# Shaping a minibinder for an Aip3p/Bud6 N-terminal domain-containing protein

Target sequence: MSGSAYQRFGYASSSPGGSSTDSRRQQSSSATPIVDVPTAVQNLLLATTRLQDVLRKWSEMRASETQVSDVYVQLGNEFNTMVTAFARHNIDMSEIYAVPRELRAVLEQCLAEDPSPQVLEQYMPAVRTILYHLLEGLKNKQNDYKRAAGRR

Starting binder, 65 residues: MSKYRIMELLGPDYWLLIAKFVVDNPDATDDELFDYLEKNSEKFAKNVDRYKKEYKELEERRKRR

The target is an Aip3p/Bud6 N-terminal domain-containing protein from Agaricomycetes incertae sedis, possibly just one domain of it. Its helical site combines hydrophobic L45, L46, L131, Y132, L135 and L138 with polar and charged residues, including Q42, T48, Q52, R128, E136, K139, Q142 and K146.

All structures and binding outcomes here are in silico predictions, not measurements. Below, residues belong to the binder unless marked as the target's. Each variant is built from and compared with the current lead, initially the starting design.

## 1. Y4R/E8F/L16E/D24E

Problem: What does Y4R/E8F/L16E/D24E do across the binder's first two helices?

Solution: Predicted affinity falls sharply, and the variant cannot be reliably placed. In the current lead, Y4 rests against target Y132 and L135, E8 forms a salt bridge with target R128, and L16 covers target L45 and L46. Charging two hydrophobic contacts and removing the salt bridge could each hurt, while D24E keeps its acid.

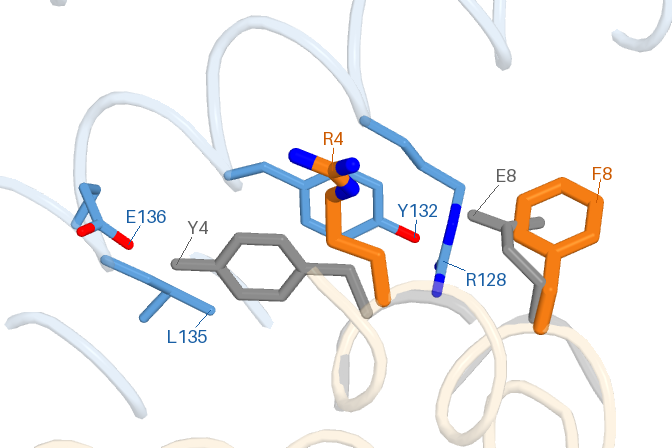
Y4R/E8F is overlaid on the earlier pose, with old side chains gray, new ones orange and target R128, Y132, L135 and E136 blue. Dashes in these pictures mark polar contacts in a single prediction; the description keeps to bonds found in a majority of the models.

## 2. E8W/V22Q

Problem: How does E8W/V22Q fare?

Solution: It is predicted to be very damaging, leaving the binding arrangement uncertain. Tryptophan cannot reproduce the charge pairing of E8 with target R128. Since V22 only grazes target K139, the missing acid seems the likelier cause.

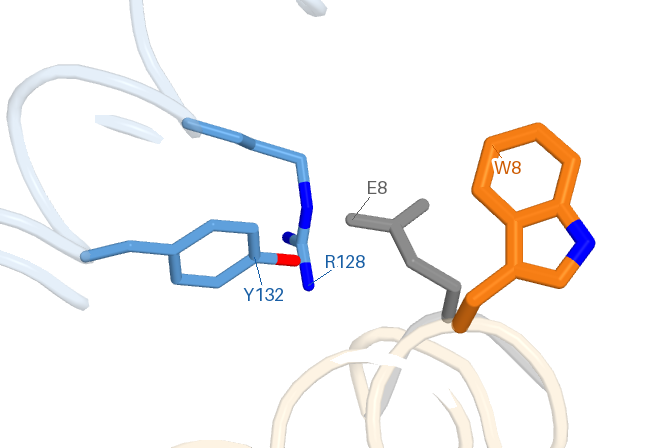
E8W is laid onto the earlier pose beside target R128 and Y132.

## 3. E8R/P26L

Problem: What follows from E8R/P26L, a charge reversal plus a loop mutation?

Solution: A large predicted loss follows, with no dependable pose. R8 would bring positive charge toward target R128, inviting repulsion. P26L also removes a rigid loop residue that leans on target K139 and N143.

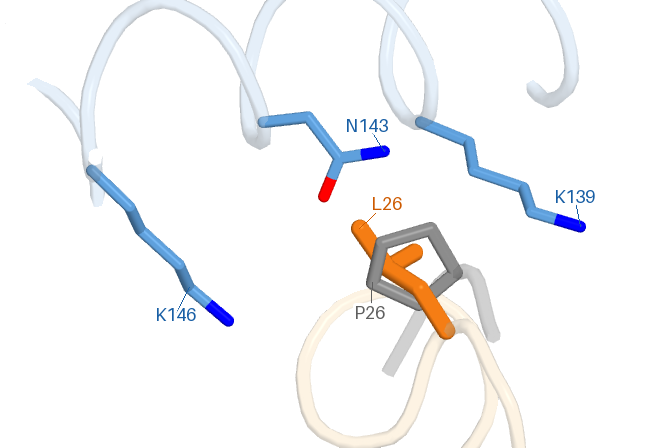
P26L appears with target K139, N143 and K146.

## 4. W15M/L16A

Problem: What happens when W15M/L16A shrinks two neighbors in helix 2?

Solution: The variant is far less likely to bind, by the model, and its placement is unresolved. W15 ordinarily meets target Q52, L131 and L135, while L16 meets target L45 and L46. Smaller side chains probably leave this largely hydrophobic surface poorly covered.

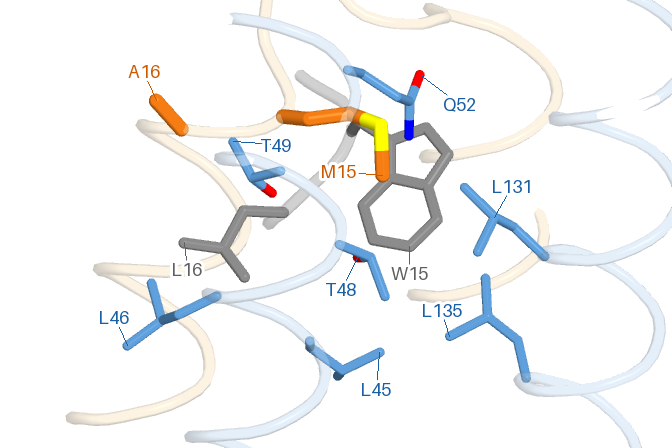
W15M/L16A is shown with target L45, L46, Q52, L131 and L135.

## 5. E8I/P26W

Problem: How does the hydrophobic pair E8I/P26W compare?

Solution: It is predicted to be strongly deleterious, and no trustworthy complex emerges. Isoleucine can supply neither the salt bridge to target R128 nor the hydrogen bond that E8 makes with target Y132. Bulky tryptophan may also fit badly in place of the loop proline.

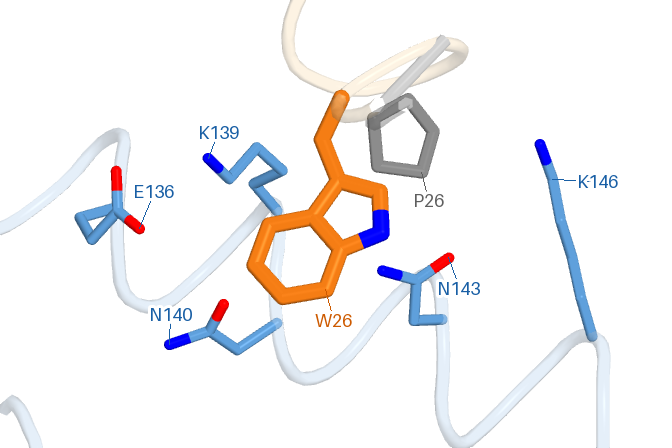
P26W is superimposed on the earlier pose near target K139, N143 and K146.

## 6. M7F/V22I/E54F/L58I

Problem: What is the effect of M7F/V22I/E54F/L58I?

Solution: Predicted affinity falls. F7 keeps methionine's contacts with target Y132 and L135, I22 still only brushes target K139, and positions 54 and 58 in helix 4 make no lasting contact. K3 gains a salt bridge to target E136 but approaches like-charged target K139, while E8 loses its bridge to target R128. The rigid ring may disturb the seating of helix 1.

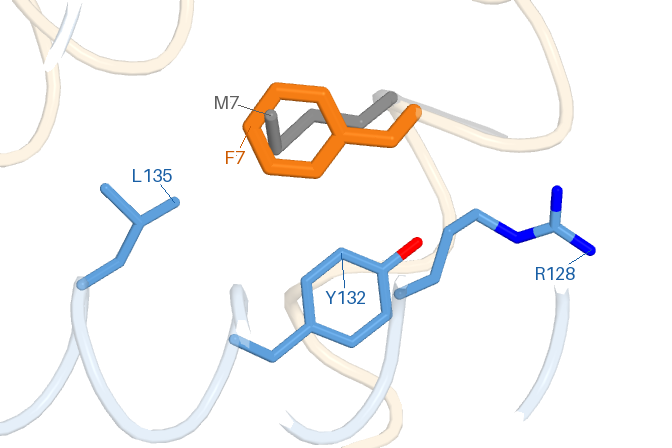
M7F is drawn with target R128, Y132 and L135.

## 7. L16F/V48A

Problem: What does L16F/V48A change?

Solution: It brings a predicted gain and becomes the current lead. F16 retains leucine's contacts with target L45 and L46 and also reaches target Q42, although M1 leaves target K139. Position 48, in helix 4, has no stable contact before or after. Broader coverage by the aromatic ring is the plausible explanation, though neither mutation is tested alone.

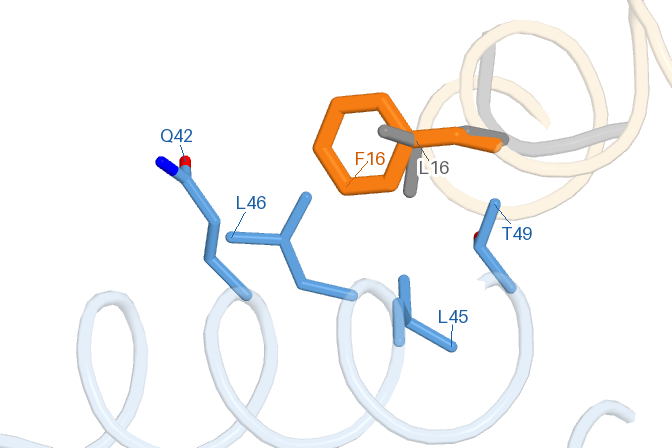
L16F is shown beside target Q42, L45, L46 and T49.

## 8. E8F/F16E/V22I/D49L

Problem: How does the binder respond to E8F/F16E/V22I/D49L?

Solution: Predicted affinity falls steeply, and the binder shifts. Position 8 leaves target R128 and Y132 for target Q52 and R56, while E16 merely skims target Q42 and L46. I22 now meets target L45, and position 49 stays out of the interface. Exchanging the acid and the ring probably mismatches both with their original patches.

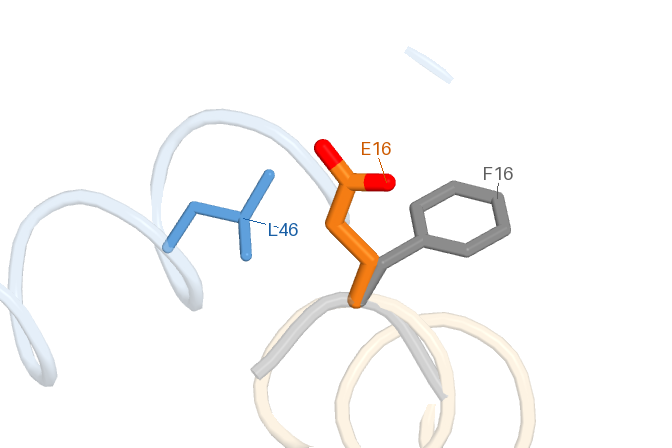
F16E appears near target L46, with the old binder laid onto the new pose.

## 9. E8D/W15E/F16L/D24L

Problem: What comes of E8D/W15E/F16L/D24L?

Solution: The combination is predicted to be severely damaging, with no reliable placement. In the current lead, W15 hydrogen-bonds to target T48 and nestles against target L131, Y132 and L135, an unpromising setting for glutamate. D24L removes a side chain that hydrogen-bonds to target Q142. E8D and F16L are chemically milder, but their effects cannot be separated here.

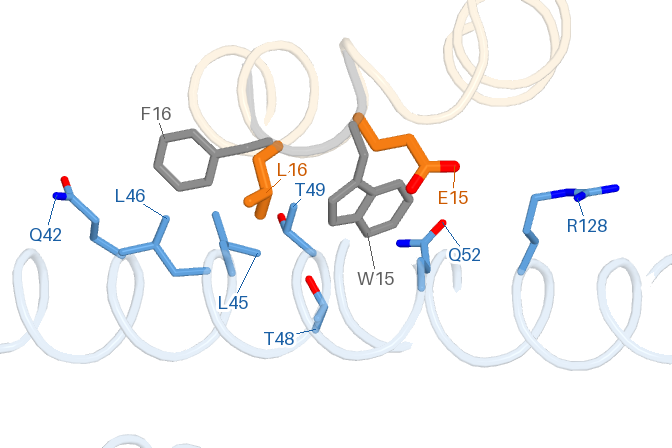
W15E/F16L is overlaid on the earlier pose among target L45, L46, T48, T49 and Q52.

## 10. Y4K/E8Q

Problem: What does Y4K/E8Q do in helix 1?

Solution: It produces a large predicted loss. K4 still lies against target Y132 but lacks tyrosine's contact with target L135 and hydrogen bonds to target E136. Q8 loses the salt bridge to target R128 and scarcely reaches target Y132. Polarity alone seems an inadequate substitute for this ring and acid.

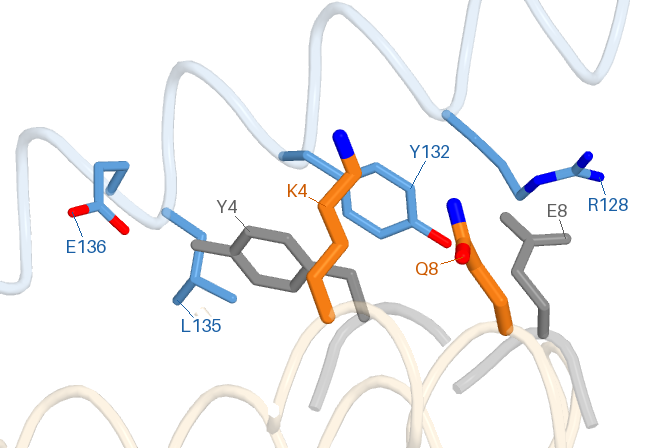
Y4K/E8Q is shown with target R128, Y132, L135 and E136.

## 11. Y4D/P12K/V22N/D24S

Problem: How does Y4D/P12K/V22N/D24S perform?

Solution: By the model, binding is much less likely, and the pose is uncertain. Aspartate lacks the ring that Y4 sets against target Y132 and L135, and it may repel target E136. Serine may miss the bond between D24 and target Q142. P12 and V22 have little contact to lose, though they could influence the fold.

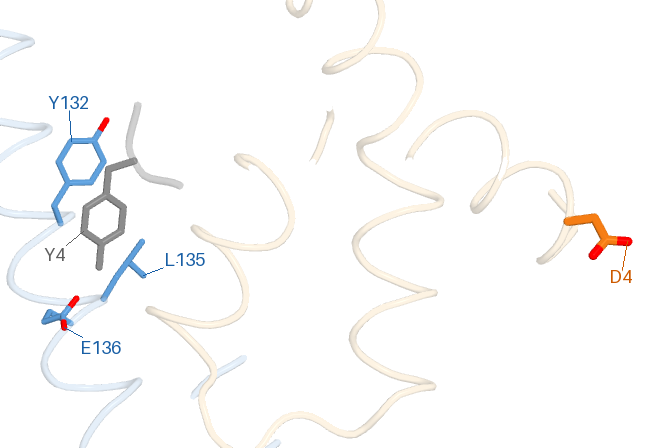
Y4D is placed on the earlier pose beside target Y132, L135 and E136.

## 12. F16W/P26S

Problem: What results from F16W/P26S, a larger ring and a more flexible loop residue?

Solution: Predicted affinity falls a long way. Yet W16 touches target Q42, L45 and L46 just as F16 does, and S26 stays against target K139 while hydrogen-bonding to target N143. The contacts do not explain the result.

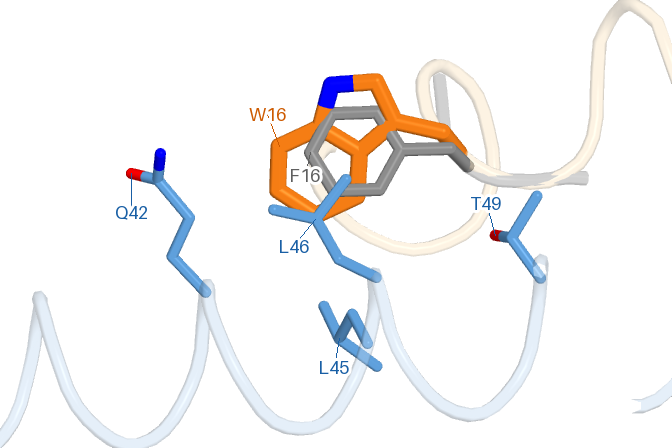
F16W is drawn alongside target Q42, L45, L46 and T49.

## 13. F16E/A19Q

Problem: What happens when F16E/A19Q makes helix 2 more polar?

Solution: The pair is predicted to be highly deleterious, and the model cannot settle on a complex. Glutamate would put charge where F16 covers target L45 and L46. A19 fits against target L45 and L135, where longer, polar glutamine may lack room.

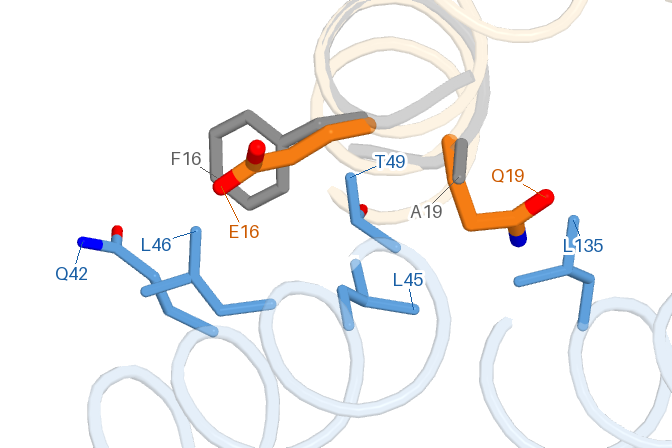
F16E/A19Q is overlaid on the earlier pose with target Q42, L45, L46 and L135.

## 14. M7Q/F16H/D24E/P26V

Problem: How does M7Q/F16H/D24E/P26V compare with the current lead?

Solution: The predicted loss is large, with no convincing pose. Glutamine makes the M7 contact with target Y132 and L135 more polar, as histidine does for the F16 contact with target L45 and L46. Weaker hydrophobic packing is plausible, but the mutations at 24 and 26, facing target Q142, K139 and N143, may contribute.

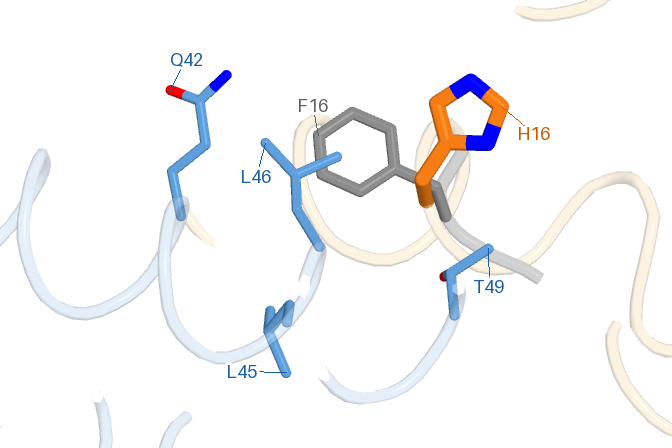
F16H appears with target Q42, L45, L46 and T49.

## 15. K3L/V22I

Problem: What is the effect of K3L/V22I?

Solution: It is predicted to be advantageous, and both mutations join the current lead. Whereas K3 has no persistent contact, L3 lies against target Y132 and L135. I22 turns a glancing touch on target K139 into packing against target L135 and K139. The added hydrophobic contact may outweigh hydrogen bonds lost between Y4 and target E136 and between E8 and target Y132.

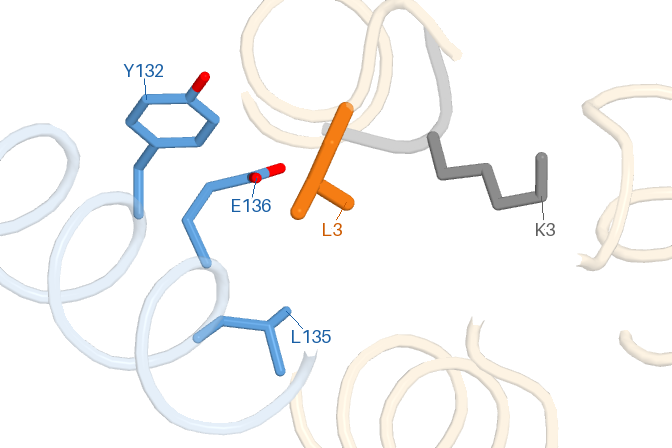
K3L is shown near target Y132, L135 and E136.

## 16. M1S/E8D/I18G/K20Q

Problem: What follows from M1S/E8D/I18G/K20Q?

Solution: Predicted affinity rises, making this the current lead. D8 keeps the salt bridge to target R128 and restores the hydrogen bond to target Y132. Y4 regains target L135, while L3 loses its contacts. Positions 1 and 18 remain outside the interface, and Q20 touches target Q42 more lightly than lysine does. The shorter acid may seat helix 1 better, but no mutation is isolated.

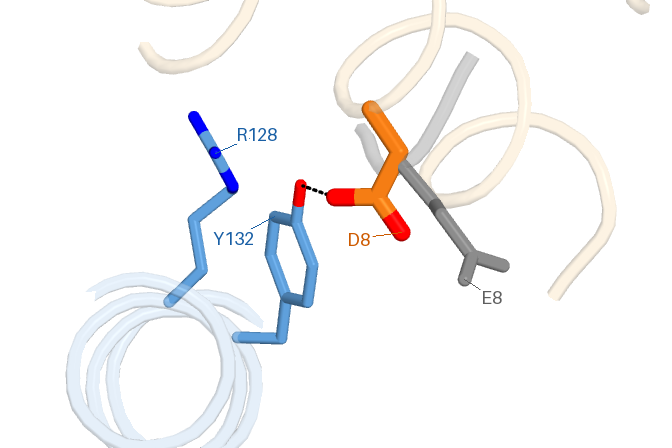
E8D is drawn with target R128 and Y132.

## 17. F16N/A19Q

Problem: How does F16N/A19Q, a pair of uncharged polar substitutions, fare?

Solution: It is predicted to be very damaging, and the binder's position becomes uncertain. Asparagine removes the ring spanning target Q42, L45, L46 and T49, while Q19 may crowd target L45 and L135. Since variant 13 also carries A19Q, neither separates the two positions.

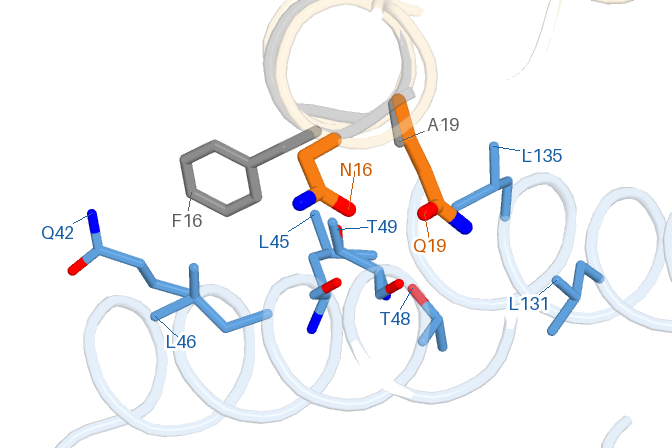
F16N/A19Q is laid onto the earlier pose near target Q42, L45, L46, T49 and L135.

## 18. M7S/P12T

Problem: What does M7S/P12T do in helix 1 and the following loop?

Solution: It gives a large predicted loss. S7 lacks methionine's contact with target Y132, and Y4 loses target L135 and backbone hydrogen bonds with target Y132 and E136. T12 engages target Q52 and R128 more fully than proline, apparently without compensating. M7 may help hold helix 1 in place.

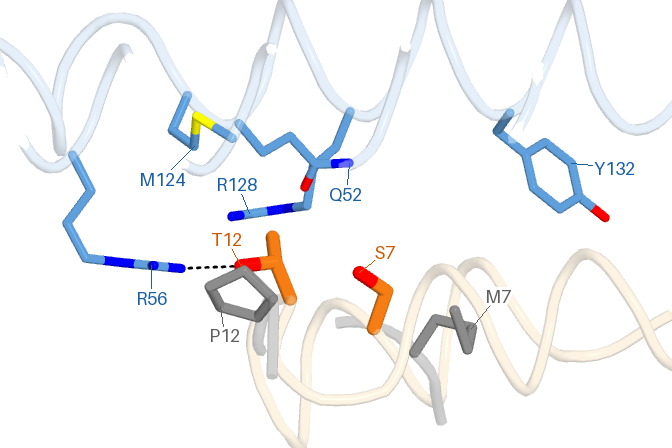
M7S/P12T is shown with target Q52, R128 and Y132.

## The resulting design

The best design is variant 16, carrying M1S/K3L/E8D/L16F/I18G/K20Q/V22I/V48A. By the model, it is far more likely to bind than the starting design, and its interface is predicted with confidence.

Final sequence: SSLYRIMDLLGPDYWFLGAQFIVDNPDATDDELFDYLEKNSEKFAKNADRYKKEYKELEERRKRR

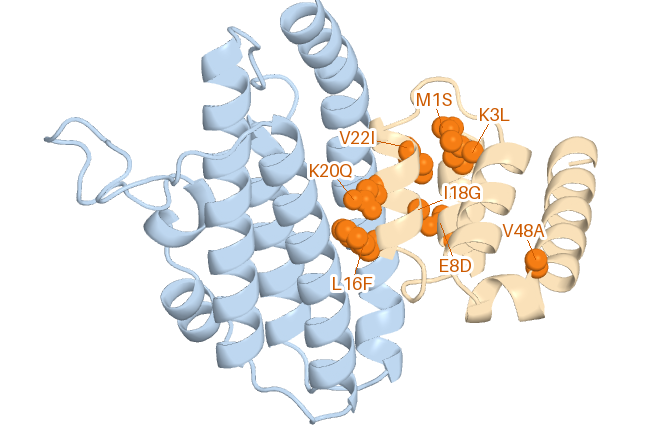
The final complex shows the target in pale blue and the binder in pale orange, with side chains that differ from the start as orange spheres.

## What does this target want from a binder?

Every variant combines mutations, so preferences at single positions are inferences. In helix 2, the predictions favor a hydrophobic face: W15 against target L131, Y132 and L135 with a hydrogen bond to target T48, phenylalanine at 16 over target L45 and L46, small A19, and V23 against target L135 and L138.

In helix 1, they favor tyrosine at 4 to pack against target Y132 and hydrogen-bond to target E136, flexible methionine at 7, and an acid at 8 opposite target R128, with aspartate in the best design. At the other end of the site, they favor keeping D24 for hydrogen bonds to target Q142 and K146, and P26 against target K139.

The predictions argue against removing the acid at 8, putting charge at 4, 15 or 16, introducing polar side chains at 7, 16 or 19, and replacing the proline at 26. Extra bulk is no guarantee either, since the variants carrying F7 or W16 both lose predicted affinity.